Engineer: The target is a phosphate ABC transporter substrate-binding protein from Pseudomonadota, possibly one domain of it: MATIASAGSIAVITGADGKGVGVSKDEIANIYLGNSSTYGNDITANPVDHSTGSATRKKFLKAVIGKSEQDFARHWSTRRFSGRGNPPKQLSGDSAVKRWVAENPDAIGYIDGKSMDKTVKLLLIIP

The starting nanobody, numbered sequentially along its chain, is: EVQLVESGGGLVQAGGSLRLSCVASGIILSENALAWYRQPPGNERDWVATIFGSIITYADSVKGRFTVSRDNAKNTLYLQMNSLEPEDTATYYCWDYNSGIWGQGTLVTVSS

Co-folded model of the target and the binder:
């Protein structure tokens, strides 16, 4: 049994046909904070999020961005009020995130590691 | 500290084969998700293959020609490349999804 499939890990994913490449945790944080709209040099990255209150979301925000859900909401409230973008679209559950990224090649999302399968392409594992 | 060191690249004629190695230190390969990527000269890095637990996936352009395997005793990931074509010319990189570390790469040149 691989450690990457254990409960508590998070898989950062994109569509199987997407151009996304392996990215660092800091690059992912910048995408979700609205500081960047691309992986690396030129590959478009459109982030999707989980619903507020989900355990997967709380772990992702803490481990990747270093923020609580409240702090993340405050970050985006400030940016949205200043006309500097909108927070990532929220989807309900790992299945919805997987379908979205499979259907939207520029999308980046995250799921519980045990939900990983062949319909999506892996970019990073958050233990 | 995590290190990934690729080797096995070189010059090969079209139709030929090469086996690339990625030797890891600082991680246990059987516990991590890993990938092969490649960067053709003057181009962006392209995904080649991933191994994630029991899941192994390949880019469409290499399916049926390339095979990923690993040797846990040697802590080494392999990429067996058969039926090579000039478009396979690239620097090949190993990537560790868990640490976010790239290897330094090994150059493969396929001549026509």

Analyst: All structures and changes in binding here are computed predictions, not measurements.

Engineer: The first step pairs two nanobody swaps, Thr57Asn in CDR2 and Asn98Phe in CDR3. Thr57 rests against target Lys118, and Asn98 against target Ile125. What happens?

Analyst: The pair is predicted to weaken binding sharply. No reliable pose emerges to separate their effects, and the starting sequence remains the working design.

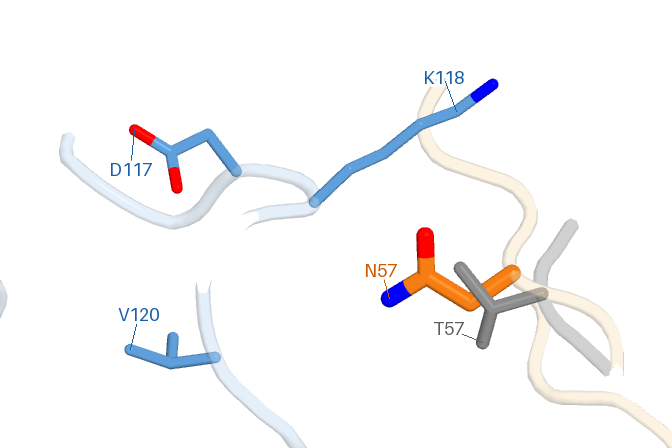
Thr57Asn near target Asp117, Lys118 and Val120, with the old side chain gray, the new one orange and target residues blue. In every panel, a dashed line is a polar contact in that particular model; some don't hold up in repeat predictions, and the text doesn't count them.

Engineer: What about Thr57Ile, again at target Lys118, with Gly100Leu in CDR3, where glycine grazes target Leu124?

Analyst: Binding is predicted to diminish greatly. Both swaps add hydrophobic bulk, but without a trustworthy pose the cause is unclear.

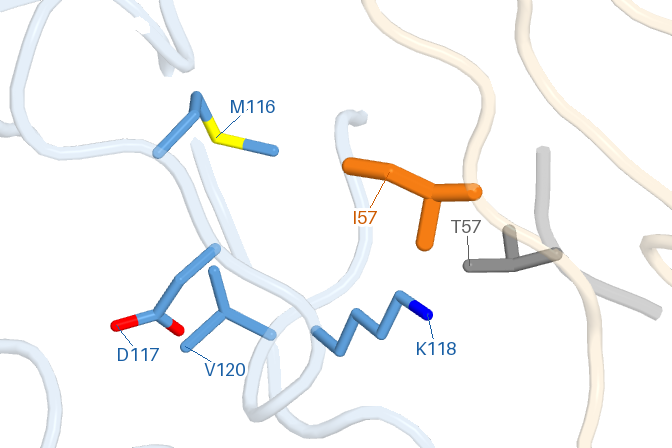
Thr57Ile beside target Met116, Asp117, Lys118 and Val120.

Engineer: Next come Thr57Ser and Tyr97Arg. In CDR3, Tyr97 lies along target Leu122, Leu123 and Leu124, hydrogen-bonds to the Leu122 backbone, and pairs backbones with Ile125.

Analyst: They are predicted to impair binding severely, with no convincing pose. A charge may suit that leucine-rich strand poorly, though the serine could also contribute.

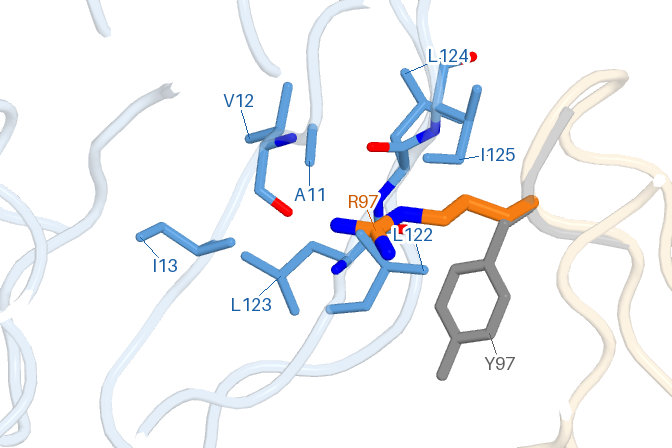
Tyr97Arg overlaid on the earlier pose, near target Leu122 through Ile125.

Engineer: And Asn98Ile alone, replacing the amide that touches target Ile125?

Analyst: This is predicted to improve binding and enters the working design. Ile98 keeps that contact and reaches target Ile4 and Pro127, while binder Trp95 gains target Leu124. A branched hydrocarbon probably suits this nonpolar patch better than an amide, which is costly to strip of water.

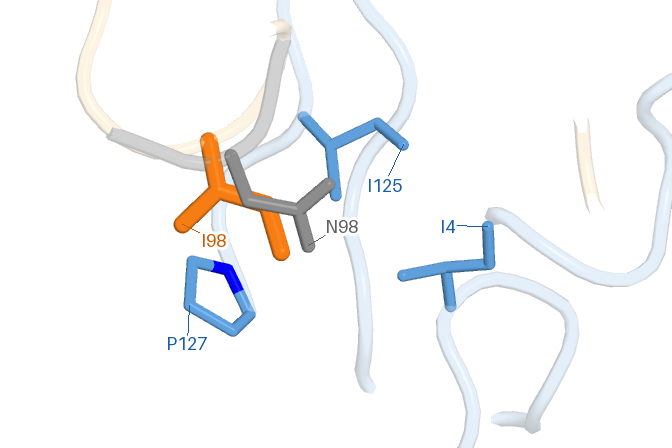
Asn98Ile among target Ile4, Ile125 and Pro127.

Engineer: Now Asn32Ala in CDR1 and Trp95Lys in CDR3. Asn32 brushes target Ile4. Trp95 covers target Gly22, Val23 and Leu124 and hydrogen-bonds to the Leu123 backbone.

Analyst: Together they are predicted to weaken binding. Ala32 has no stable contact, and Lys95 only skims target Val21, Gly22 and Leu123. Binder Tyr37 also loses its hydrogen bond to target Gly22, and CDR2 loses some packing. A flexible, charged chain probably cannot replace the broad indole ring.

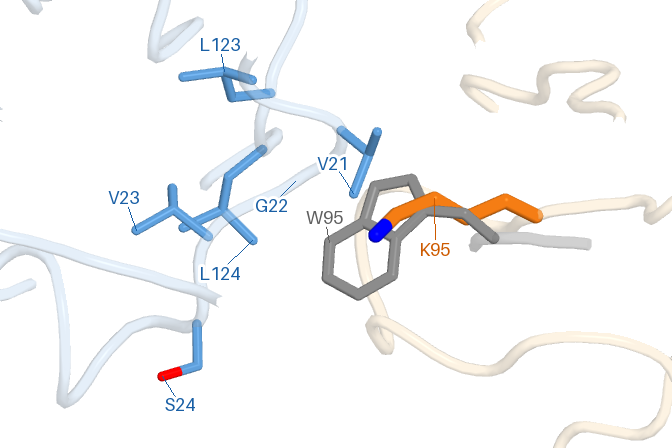
Trp95Lys near target Val21 through Ser24, Leu123 and Leu124.

Engineer: How do Gly53His and Tyr97Asp fare? Gly53, in CDR2, is just within reach of target Ile4, and Tyr97 spans target Leu122 through Ile125.

Analyst: They are predicted to diminish binding drastically, leaving no dependable pose. As with arginine, a charge against the hydrophobic strand is a plausible cause, but the histidine may matter too.

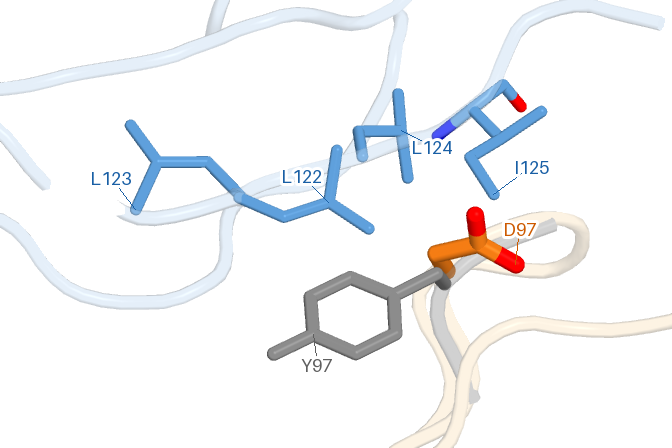
Tyr97Asp overlaid on the earlier pose, beside target Leu122 through Ile125.

Engineer: Suppose we make Glu31Phe in CDR1 and Gly100Tyr. The old residues lightly touch target Ile4 and Leu124, respectively.

Analyst: That is predicted to impair binding. Phe31 meets target Met1 and Thr3, while Tyr100 leans on Leu124 and hydrogen-bonds to the Ile125 backbone. However, binder Trp95 loses target Val23, Leu124 and its bond to Leu123. The new contacts may come at the expense of more valuable ones.

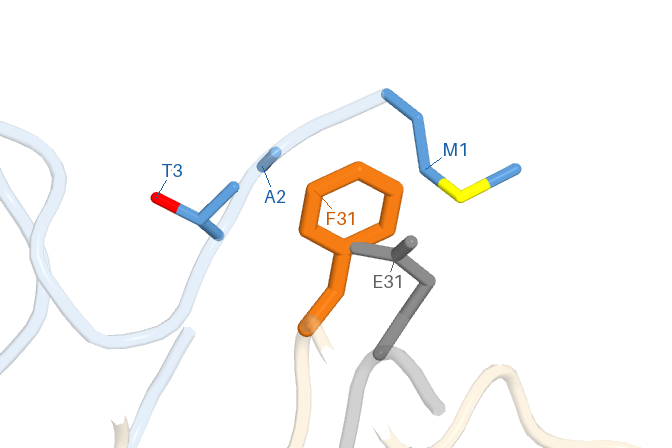
Glu31Phe next to target Met1, Ala2 and Thr3.

Engineer: Then Phe52Pro with Gly100Leu? In CDR2, Phe52 contacts target Ile4, Ala5, Met116, Leu122 and Ile125, while Gly100 sits at the edge of Leu124.

Analyst: Binding is predicted to weaken greatly, and no credible pose results. Proline may distort CDR2, but Leu100 also appeared in an earlier setback, so the blame stays open.

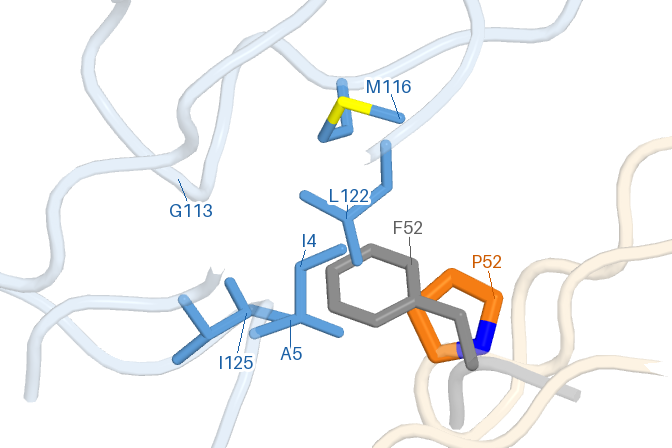
Phe52Pro amid target Ile4, Ala5, Met116, Leu122 and Ile125.

Engineer: Consider Ile56Thr and Ile98Phe. Ile56, in CDR2, grazes target Lys118, and Ile98 nestles against target Ile4, Ile125 and Pro127.

Analyst: These are predicted to impair binding heavily. Thr56 makes no lasting contact. Phe98 keeps the same partners, but binder Phe52 loses target Ala5 and Leu122, and binder Tyr97 loses target Leu124. The ring may disturb how neighboring residues sit.

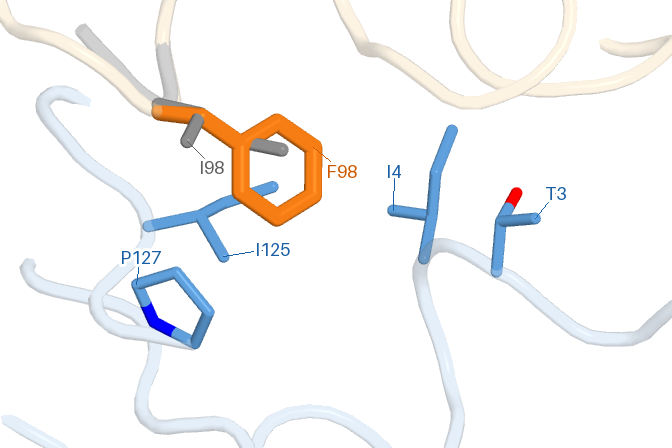
Ile98Phe near target Thr3, Ile4, Ile125 and Pro127.

Engineer: What of Ile55Phe and Ile98Leu? Ile55, in CDR2, lies against target Lys118, and Ile98 occupies that same nonpolar patch.

Analyst: The combination is predicted to diminish binding steeply. With no reliable pose, it is unclear whether leucine's different branching or the added ring is responsible.

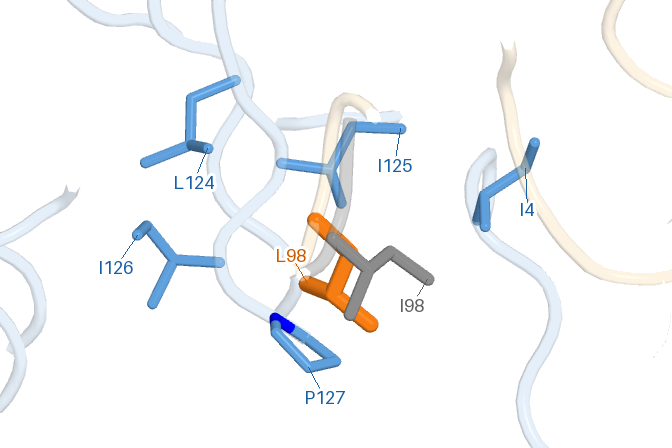
Ile98Leu overlaid on the earlier pose, near target Ile4, Ile125 and Pro127.

Engineer: Take Phe52Leu with Thr57Phe. Phe52 sits in the target cluster around Ile4, Met116, Leu122 and Ile125, and Thr57 touches target Lys118.

Analyst: The pair is predicted to boost binding, and both join the working design. Leu52 only brushes target Ile4, Met116 and Ile125, while Phe57 lies against Asp117 and Lys118. Some contacts disappear, including binder Tyr97's hydrogen bond to target Leu122. A ring covering the lysine's hydrocarbon stem might outweigh those losses, though neither swap is isolated.

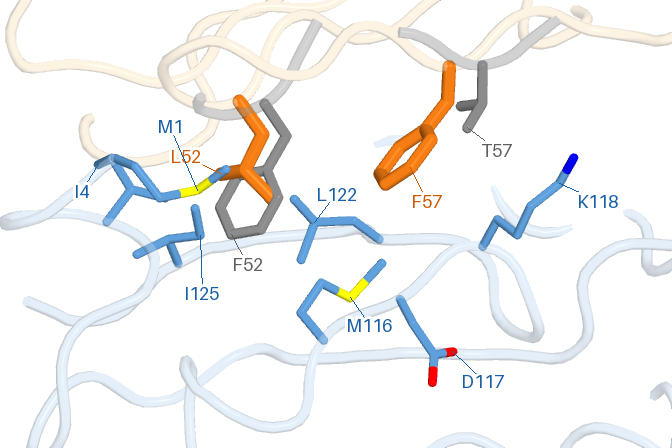
Phe52Leu and Thr57Phe with target Ile4, Met116, Asp117, Lys118, Leu122 and Ile125.

Engineer: How about Ser54Leu in CDR2 and Gly100Met? The old residues make only glancing contact with target Met1 and Leu124, respectively.

Analyst: They are predicted to weaken binding substantially. Both settle more firmly on those partners, but binder Trp95 loses target Val23 and its bond to Leu123, and binder Ile98 loses target Ile4. As with tyrosine, bulk at 100 may displace Trp95.

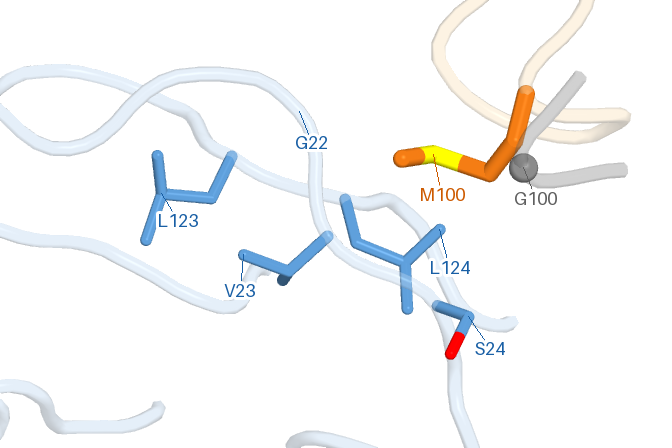
Gly100Met beside target Gly22, Val23, Ser24, Leu123 and Leu124.

Engineer: Next are Asn32Arg and Ile98Asn. Asn32 skims target Ile4, while Ile98 contacts Ile4, Ile125 and Pro127.

Analyst: Binding is predicted to diminish markedly. Arg32 finds no steady partner, and Asn98 only grazes target Ile125 and Pro127. Although binder Tyr97 regains its bond to target Leu122, the result fits isoleucine's earlier advantage over asparagine.

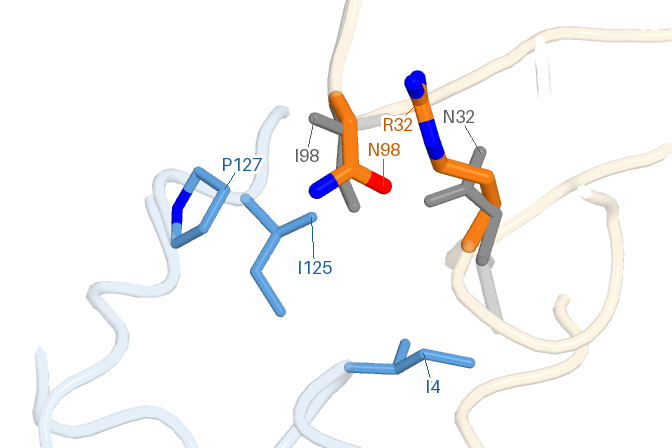
Ile98Asn and Asn32Arg near target Ile4, Ile125 and Pro127.

Engineer: And Glu31Asp with Tyr97Ala? Glu31 brushes target Ile4, and Tyr97 covers target Leu122 through Ile125.

Analyst: This is predicted to impair binding. Asp31 stays peripheral. Ala97 keeps the backbone pairing with target Ile125 but gives up Leu123 and Leu124. Binder Trp95 loses target Val23 and its hydrogen bond, despite some new packing nearby. Alanine is probably too small to cover the strand.

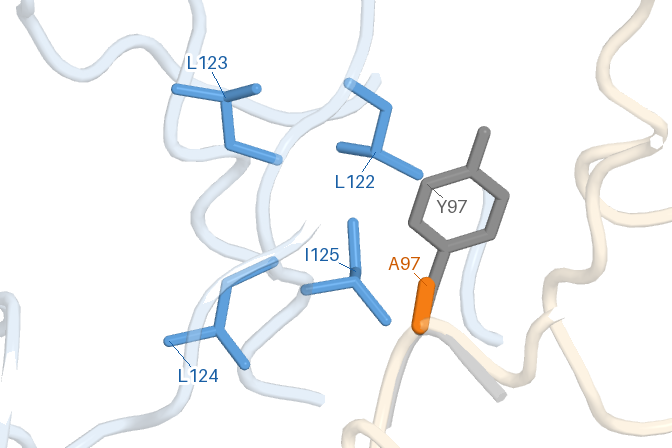
Tyr97Ala alongside target Leu122 through Ile125.

Engineer: What does Ile98Phe do by itself, where isoleucine meets target Ile4, Ile125 and Pro127?

Analyst: Even alone, it is predicted to weaken binding greatly. Phe98 holds target Ile125 and Pro127 but loses Ile4, and binder Phe57 loses target Asp117. The patch seems to select for shape as well as hydrophobicity, which may help explain both earlier pairs containing Phe98.

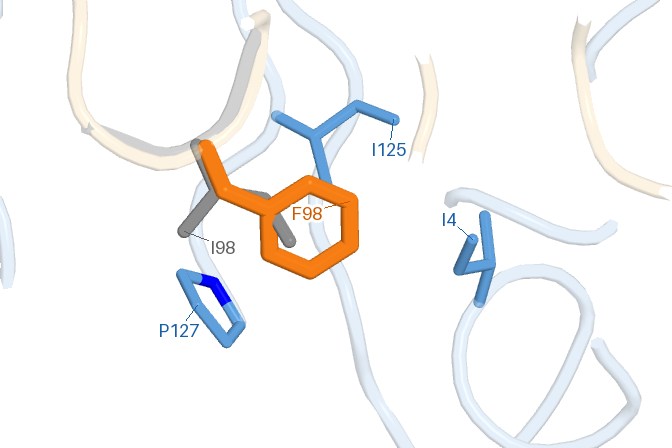
Ile98Phe beside target Ile4, Ile125 and Pro127.

Engineer: Now Asn32Glu and Trp95Ala. Asn32 lightly touches target Ile4, while Trp95 rests on target Gly22 and Val23 and bonds to the Leu123 backbone.

Analyst: They are predicted to impair binding severely, without a trustworthy pose. Losing the indole's surface and hydrogen-bond donor is a likely cause, though both Trp95 replacements come with a swap at 32.

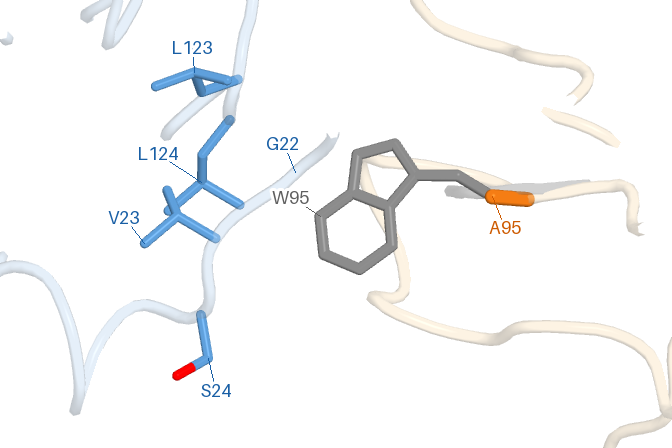
Trp95Ala near target Gly22, Val23, Ser24, Leu123 and Leu124.

Engineer: What about Tyr97Leu and Gly100Ala? Tyr97 runs along target Leu122 through Ile125, and Gly100 grazes Leu124.

Analyst: These are predicted to strengthen binding, so the working design takes both. Leu97 contacts target Leu122, Leu123 and Leu124 and keeps the backbone pairing with Ile125, while Ala100 meets target Ser24. Binder Leu52 gains target Leu122 and Phe57 gains target Met116, although binder Trp102 loses target Gly22 and binder Asp60 nears the like-charged target Asp17. Compact nonpolar side chains may let the surfaces fit more closely, but the credit is shared.

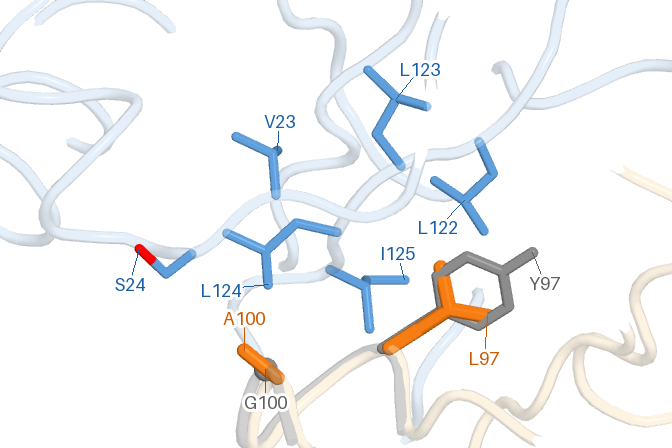
Tyr97Leu and Gly100Ala with target Val23, Ser24 and Leu122 through Ile125.

Engineer: Which design comes out best overall?

Analyst: The one carrying Phe52Leu, Thr57Phe, Tyr97Leu, Asn98Ile and Gly100Ala. It is predicted to improve binding greatly over the start, with a confidently modelled interface.

Its sequence is: EVQLVESGGGLVQAGGSLRLSCVASGIILSENALAWYRQPPGNERDWVATILGSIIFYADSVKGRFTVSRDNAKNTLYLQMNSLEPEDTATYYCWDLISAIWGQGTLVTVSS

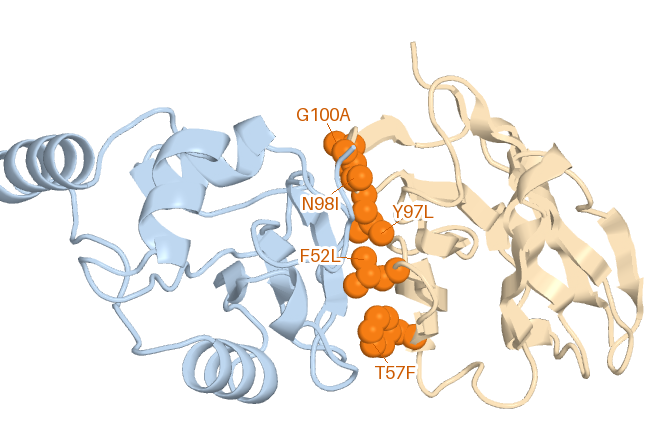
The final complex, with the target pale blue, the binder pale orange and side chains that differ from the start as orange spheres.

Engineer: So what does this target want from a binder?

Analyst: The predictions favor well-fitted nonpolar side chains around the target strand from Lys121 to Ile125. Binder position 97 does best with leucine, covering the strand's leucines while its backbone pairs with Ile125. Isoleucine at 98 bridges target Ile4, Ile125 and Pro127, and is the only gain traced to a single swap. Trp95 covers target Gly22 and Val23 and bonds to the Leu123 backbone.

In CDR2, the predictions favor leucine at 52, against target Ile4, Met116 and Leu122, together with phenylalanine at 57, over Met116 through Lys118. A small alanine suits position 100. In the binder's framework, Tyr37 holds target Val21 and Gly22, and Trp47 rests on target Lys121.

The clearest thing to avoid is phenylalanine at 98. Paired swaps also argue against asparagine there, charge or alanine at 97, bulk at 100 and replacing Trp95. Added contacts at the rim are not favored when those at the center are lost.